User: The target is a viral structural protein from Alphaportoglobovirus.

Target sequence: MQIPEENAKKFVTEIDKAPMQEKIAILKVYLQAKGVQLRDADAVFYTKFEHGKMLVQRFAFIYDNYAIMISLIGTKVVKGIIRLDQEGLKLINELFSHEEEEPNEKH

Starting nanobody, numbered sequentially: EVQLVESGGGLVQTGDSLRLSCAASGSIFGALLMAWFRQAPGKQRELVARVFRNGGTNYADFAKVRFTISRDTAKQTVYLQMSSLRPEDTAVYYCAVYKDNELYWGQGTQVTVSS

Predicted structure:
């Protein structure tokens, strides 16, 4: 199921603006439209940065022994899976270290 | 540099509750997670529960209903509240902190659950 690029941009913008609980809810709707479904996670990390002028928003959805990484590169969805062994924990720590907490708001 | 001291273990009866504490000396500011592991005689050390720095928690299947991990950031302390204890929960319980890409361990506290 494809959605128009204009609508995709609106989703990405709303995810960027929303507080964390709402980010996750909006993201899940967007992912479903892109054919990706995620079950509820035990914890979710979020960070964003700009690469060039493109906004990258990255989520780590934490489960029992693995995490699912969702990267929004502009409107493109990239999904990865990381085992939560020593190397996976190192990657999570490094990718989200500069966003130690969601910006000043508790969720 | 981080040192961890567990307390609260002991001998209890089936059905009892017990609260474990782990106090950190040295700063744990910025640590990715704090966790409890356990190791029963003849078994490998296994995760019980962990709390991430953003507050999210994650439990082994055997712990999801009966155990609660919590954290007091001001006191640099992590807790494990255990309820409805069973003989199979008998183990040495270890506190761990992941900071600076290193995993720090306490020396462990023995929990023994009798029938």
């Amino acid at each position: 199921m494809q959605i128009p690029e204009e609508n995709a941009k609106k989703f990405v913008t709303e995810i960027d603006k929303a507080p964390m609980q709402e980010k996750i809810a909006i993201l899940k709707v967007y992912l479903q439209a892109k054919g990706v479904q995620l079950r509820d996670a035990d914890a979710v990390f979020y960070t964003k940065f700009e690469h060039g002028k493109m906004l990258v928003q990255r989520f780590a959805f934490i489960y029992d022994n693995y995490a699912i990484m969702i990267s929004l590169i502009g409107t493109k969805v990239v999904k990865g899976i990381i085992r939560l062994d020593q190397e996976g924990l190192k990657l999570i720590n490094e990718l989200f270290s500069h966003e130690e907490e969601e910006p000043n708001e508790k969720h | 540099e981080v040192q961890l001291v567990e307390s609260g273990g002991g001998l209890v009866q089936t059905g009892d509750s017990l609260r474990l504490s782990c106090a950190a000396s040295g700063s744990i500011f910025g640590a990715l997670l704090m966790a409890w592991f356990r190791q029963a005689p003849g078994k490998q050390r296994e995760l019980v529960a962990r709390v991430f720095r953003n507050g999210g928690t994650n439990y082994a299947d055997f712990a999801k209903v009966r155990f609660t991990i919590s954290r007091d950031t001001a006191k640099q302390t992590v807790y494990l509240q255990m309820s409805s204890l069973r003989p199979e929960d008998t183990a040495v319980y270890y506190c761990a902190v992941y900071k600076d890409n290193e995993l720090y361990w306490g020396q462990g506290t023995q929990v023994t659950v009798s029938s």

Advisor: All structures and binding outcomes here are computed, not measured.

User: What does L32→F do in the binder?

Advisor: L32 rests against target F45, L89, I92 and N93. The variant scores below the starting design. It has no reliable pose, but a ring may be too bulky for this largely hydrophobic patch.

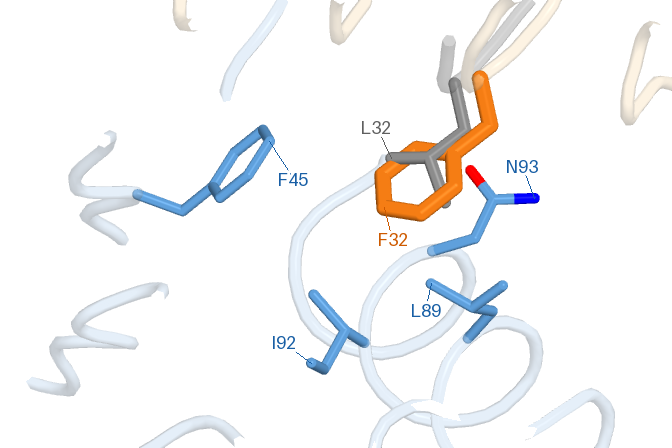
L32→F, with the old side chain gray, the new one orange, and target F45, L89, I92 and N93 blue. Throughout, dashed lines are the polar contacts of just the one model drawn; the description keeps to bonds found in a majority of the models.

User: What about N58→Y?

Advisor: N58 touches target D42 and hydrogen-bonds to the Y63 backbone. Predicted binding is much weaker. The binder cannot be placed with confidence; perhaps an aromatic ring fits poorly beside this acidic stretch.

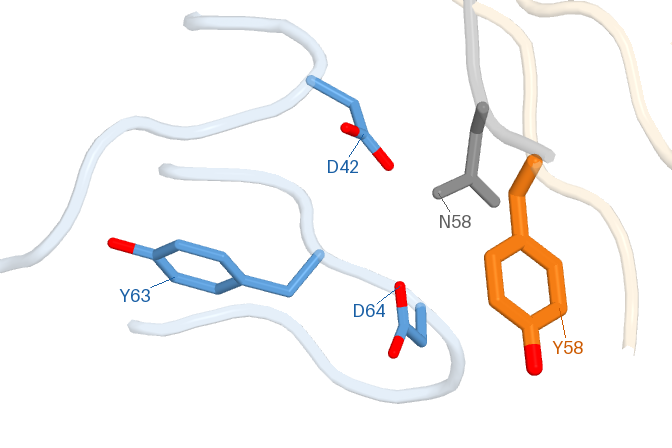
N58→Y beside target D42, Y63 and D64.

User: And G56→E together with N101→D?

Advisor: G56 grazes target D42 and A43, while N101 contacts target K90 and hydrogen-bonds to N93. The pair scores far below the start, with no dependable pose. Repulsion from target D42 or E94 is plausible, though neither substitution can be singled out.

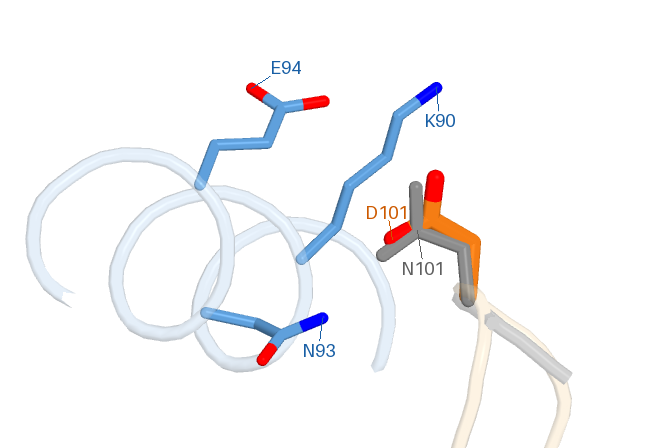
N101→D with target K90, N93 and E94.

User: How do F52→W and Y98→F fare?

Advisor: F52 sits against target F45 and I62. Y98 contacts target L89 and N93 and hydrogen-bonds to the K90 backbone. Predicted binding is stronger, making this the current lead.

W52 additionally reaches target A43, L84 and L89, suggesting that its larger ring fills the hydrophobic surface better. F98 lies against L89, K90 and N93 without the hydrogen bond. Binder R50 replaces N58 in bonding to the target Y63 backbone, and binder D61 is no longer near the like-charged target D64. This variant alone cannot apportion the credit.

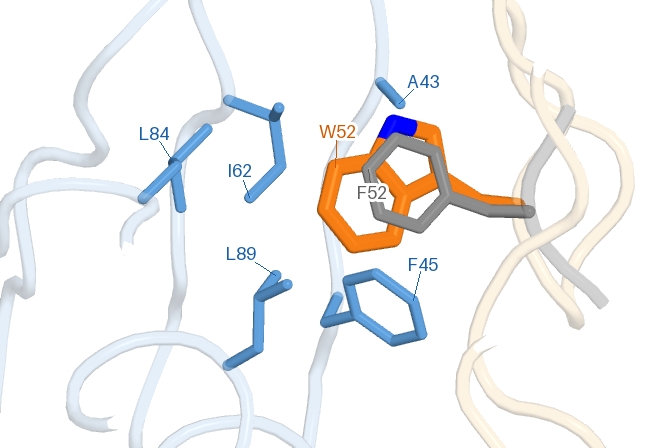
F52→W among target A43, F45, I62, L84 and L89.

User: What happens with F29→H and E102→S?

Advisor: Binder F29 has no steady contact, and binder E102 only brushes target Q86. The variant scores about level with the current lead and is not kept. The new residues remain peripheral, which probably explains this, although W52 loses target A43.

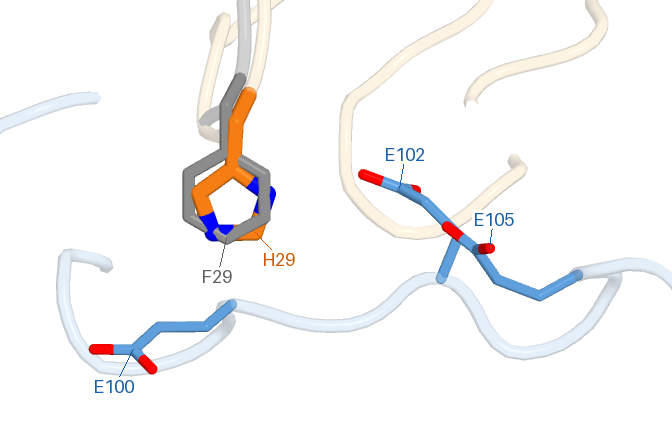
F29→H with target E100, E102 and E105.

User: And R50→V with R53→F?

Advisor: Both CDR2 arginines make hydrogen bonds: R50 to the backbone of target Y63 and D64, R53 to target N93 and the F96 backbone. Predicted binding is far weaker, and no clear pose emerges. Neither new side chain can form those bonds, so either loss could be responsible.

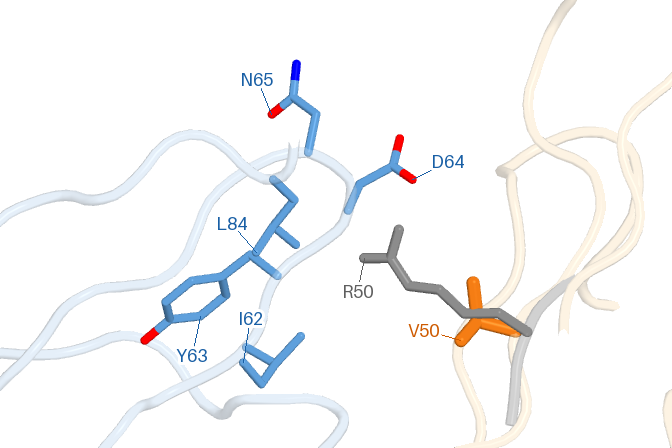
R50→V, laid onto the earlier design's pose, with target I62, Y63 and D64.

User: What does L32→Q do?

Advisor: L32, in CDR1, occupies the patch around target F45, L89 and I92. Glutamine scores far below the current lead. The pose is uncertain, but burying a polar amide among hydrophobic residues is probably costly.

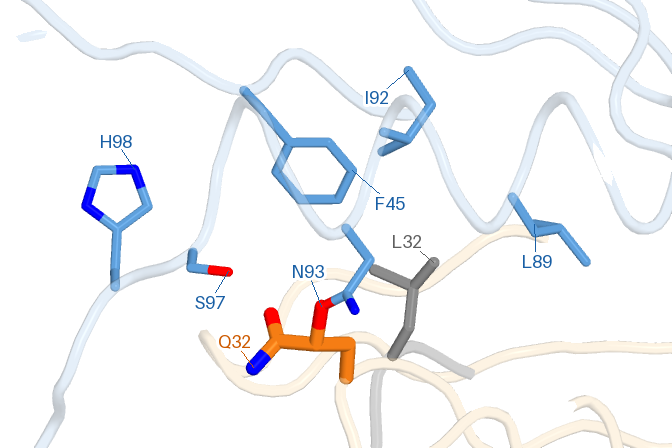
L32→Q with target F45, L89, I92 and N93.

User: How about G56→Q?

Advisor: G56 makes only glancing contact with target D42 and A43. Predicted binding is essentially unchanged, so glycine stays. Q56 meets target A43 and hydrogen-bonds to the V44 backbone, while binder N58 bonds to the target D42 backbone. These added contacts bring no evident benefit.

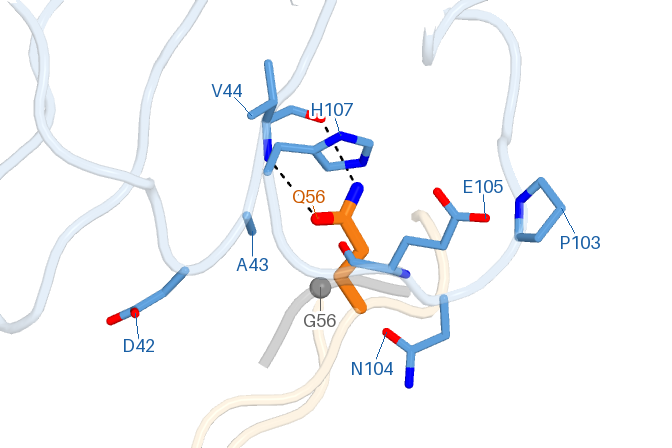
G56→Q near target D42, A43 and V44.

User: And N54→L?

Advisor: N54 hydrogen-bonds to the backbone of target V44 and leans on F45. With leucine, predicted binding is much weaker. There is no trustworthy pose, but leucine cannot make that bond to the target strand, a likely cause.

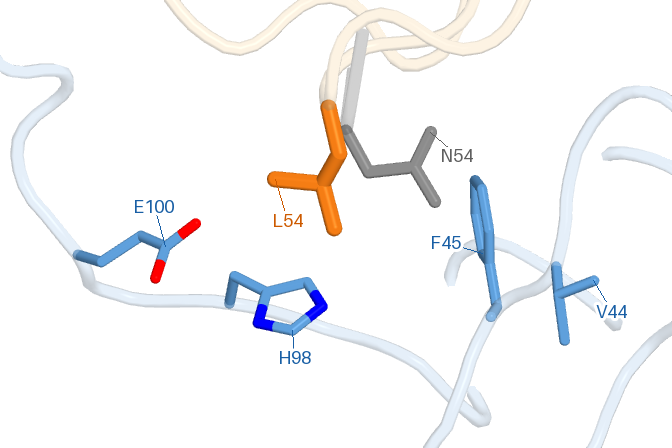
N54→L beside target V44 and F45.

User: What comes of R53→Y?

Advisor: R53 bonds to target N93 and the F96 backbone. This variant scores far below the current lead. Tyrosine instead lies against target F45 and S97, and three other binder residues lose target contacts: L32 with F45, W52 with A43, and N54 its bond to V44. The ring seems to unsettle its neighbours too.

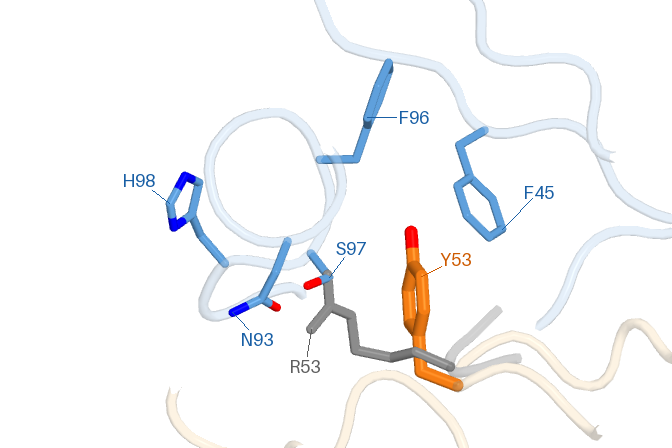
R53→Y with target F45, N93, F96 and S97.

User: What about R53→H?

Advisor: This replaces the same arginine, with its bonds to target N93 and F96. Predicted binding is again far weaker, with no settled pose. Histidine can form hydrogen bonds but probably lacks the reach.

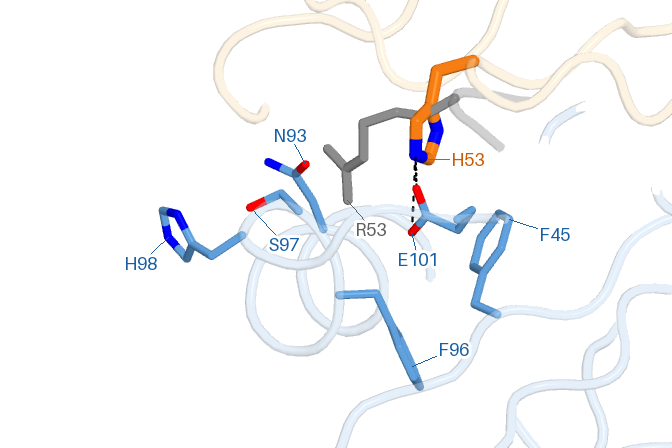
R53→H with target N93, F96 and S97.

User: How does F29→R fare?

Advisor: F29 has no lasting partner on the target. The variant scores about the same as the current lead, which stays. R29 merely skims target E101, apparently too lightly to matter.

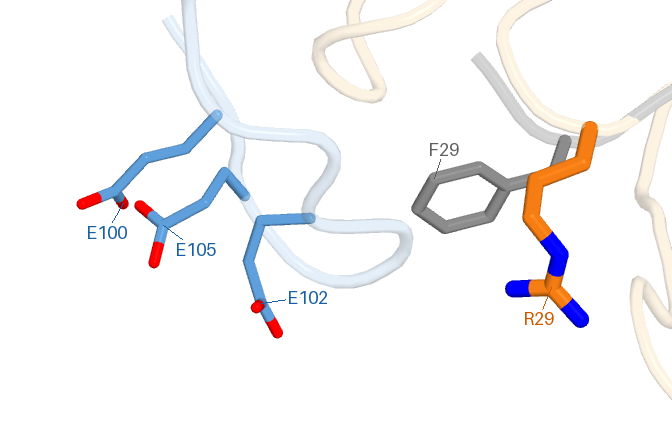
F29→R with target E100, E102 and E105.

User: And N54→E plus N101→I?

Advisor: N54 bonds to the target V44 backbone and touches F45; N101 touches target K90 and bonds to N93 and E94. Together the substitutions score far below the current lead.

E54 and I101 keep the F45 and K90 contacts but lose the hydrogen bonds, the probable cost at either site or both. Binder F29 now meets target E101 and P103, and the backbone of binder D100 bonds to target N93, evidently without compensating.

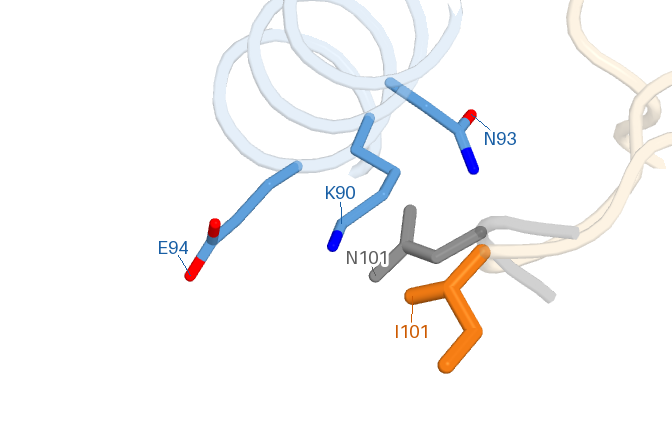
N101→I beside target K90, N93 and E94.

User: What does the reversal W52→F show?

Advisor: W52 spans target A43, F45, I62, L84 and L89. Predicted binding is weaker with phenylalanine. It reaches only F45 and I62, and binder D61 again approaches target D64. Since F98 is retained, this isolates a benefit of tryptophan, probably its broader hydrophobic coverage.

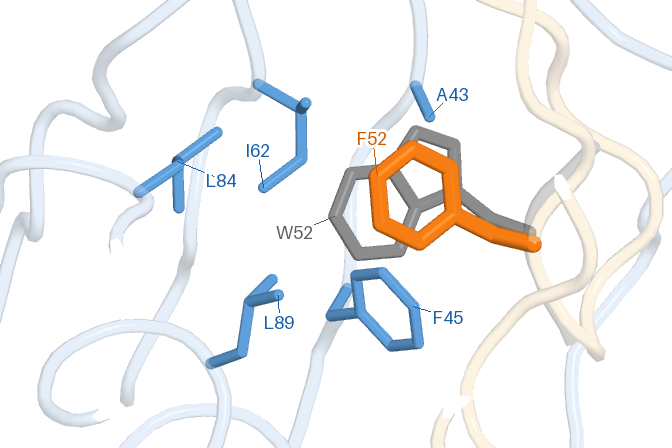
W52→F among target A43, F45, I62, L84 and L89.

User: What about combining F29→R with N58→R?

Advisor: F29 lacks a stable contact, while N58 touches and hydrogen-bonds to target D42. The combination scores above the current lead and replaces it.

R58 forms salt bridges with target D42 and D64, and binder R50 gains one with D42. R29 has no steady partner and changes little alone, so the gain likely comes from R58 placing positive charge by those aspartates.

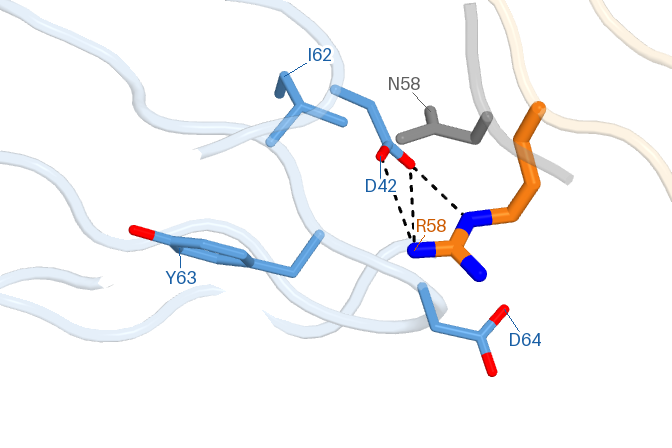
N58→R with target D42, I62, Y63 and D64.

User: How does L32→M compare?

Advisor: L32 nestles against target F45, L89, I92 and N93. Methionine makes predicted binding much weaker. It loses F45 while keeping the others, suggesting that leucine's branched shape matters as well as its hydrophobicity.

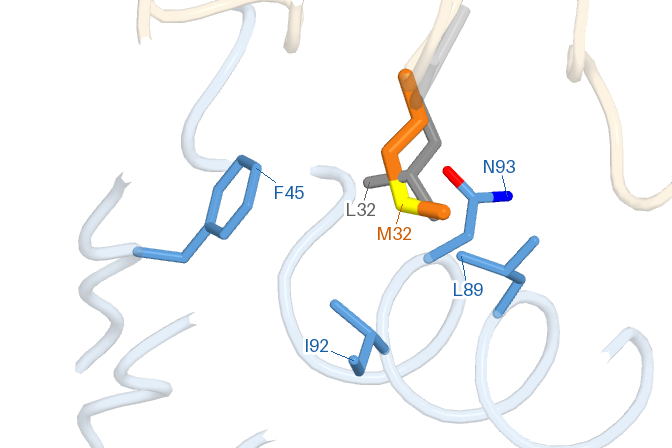
L32→M with target F45, L89, I92 and N93.

User: And L103→W?

Advisor: Binder L103, in CDR3, has no consistent target contact. Predicted binding is stronger, and the variant becomes the current lead. W103 reaches target L89, and the backbone of binder N101 gains a hydrogen bond to target Q86. The larger side chain probably extends the interface along this helix.

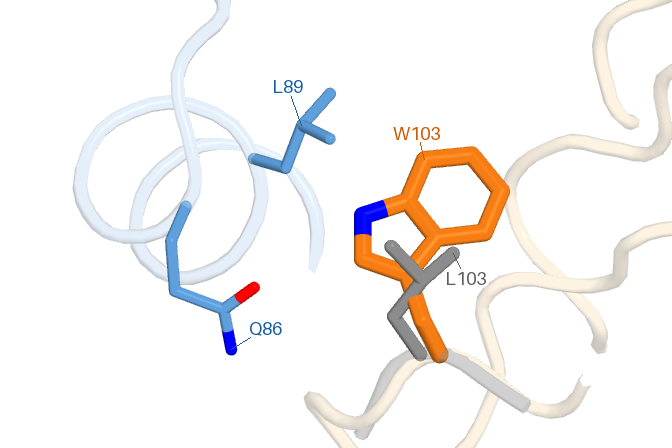
L103→W near target Q86 and L89.

User: What do R58→N and F98→L do?

Advisor: R58 lies against target D42 and D64, with a salt bridge to D42; F98 contacts target L89 and K90. The variant scores far below the current lead.

N58 touches and hydrogen-bonds to D42, and L98 keeps only L89. Binder R50 loses its salt bridge, N101 loses its bonds to target Q86 and E94, and binder D61 nears target D64. Lost charge pairing and looser helix packing may both contribute.

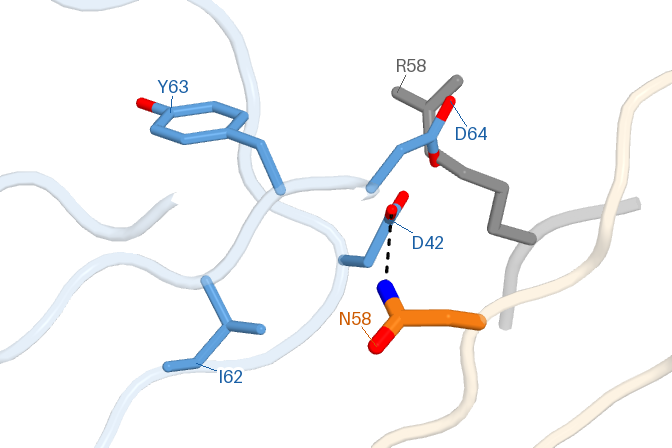
R58→N with target D42, I62, Y63 and D64.

User: Which design is best overall, and what does this target want?

Advisor: The best carries F29→R, F52→W, N58→R, Y98→F and L103→W. It scores far above the start, with a confidently predicted interface.

Final sequence: EVQLVESGGGLVQTGDSLRLSCAASGSIRGALLMAWFRQAPGKQRELVARVWRNGGTRYADFAKVRFTISRDTAKQTVYLQMSSLRPEDTAVYYCAVFKDNEWYWGQGTQVTVSS

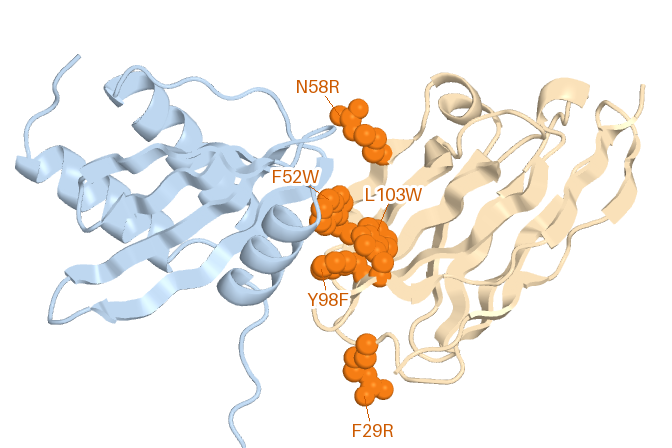
The final complex, with the target pale blue, the binder pale orange and side chains that differ from the start as orange spheres.

The predictions favor a closely fitted hydrophobic centre: binder L32 against target F45, L89 and I92, W52 across F45, I62 and L84, and W103 on L89. F98 adds helix contact, though its own contribution is never isolated.

Around that centre, they favor positive charge from binder R58, and probably R50, facing target D42 and D64. They also favor retaining hydrogen bonds from binder R53 to target N93, from N54 to the target V44 backbone and, less certainly, from N101 to target N93 and E94. Binder positions 29 and 102 appear tolerant, and 56 accepts glutamine.

The substitutions to avoid, by these predictions, are phenylalanine, glutamine or methionine at 32, rings at 53, leucine at 54 and tyrosine at 58. New acidic residues at 54, 56 or 101 also look unfavorable, although each appears only alongside another substitution.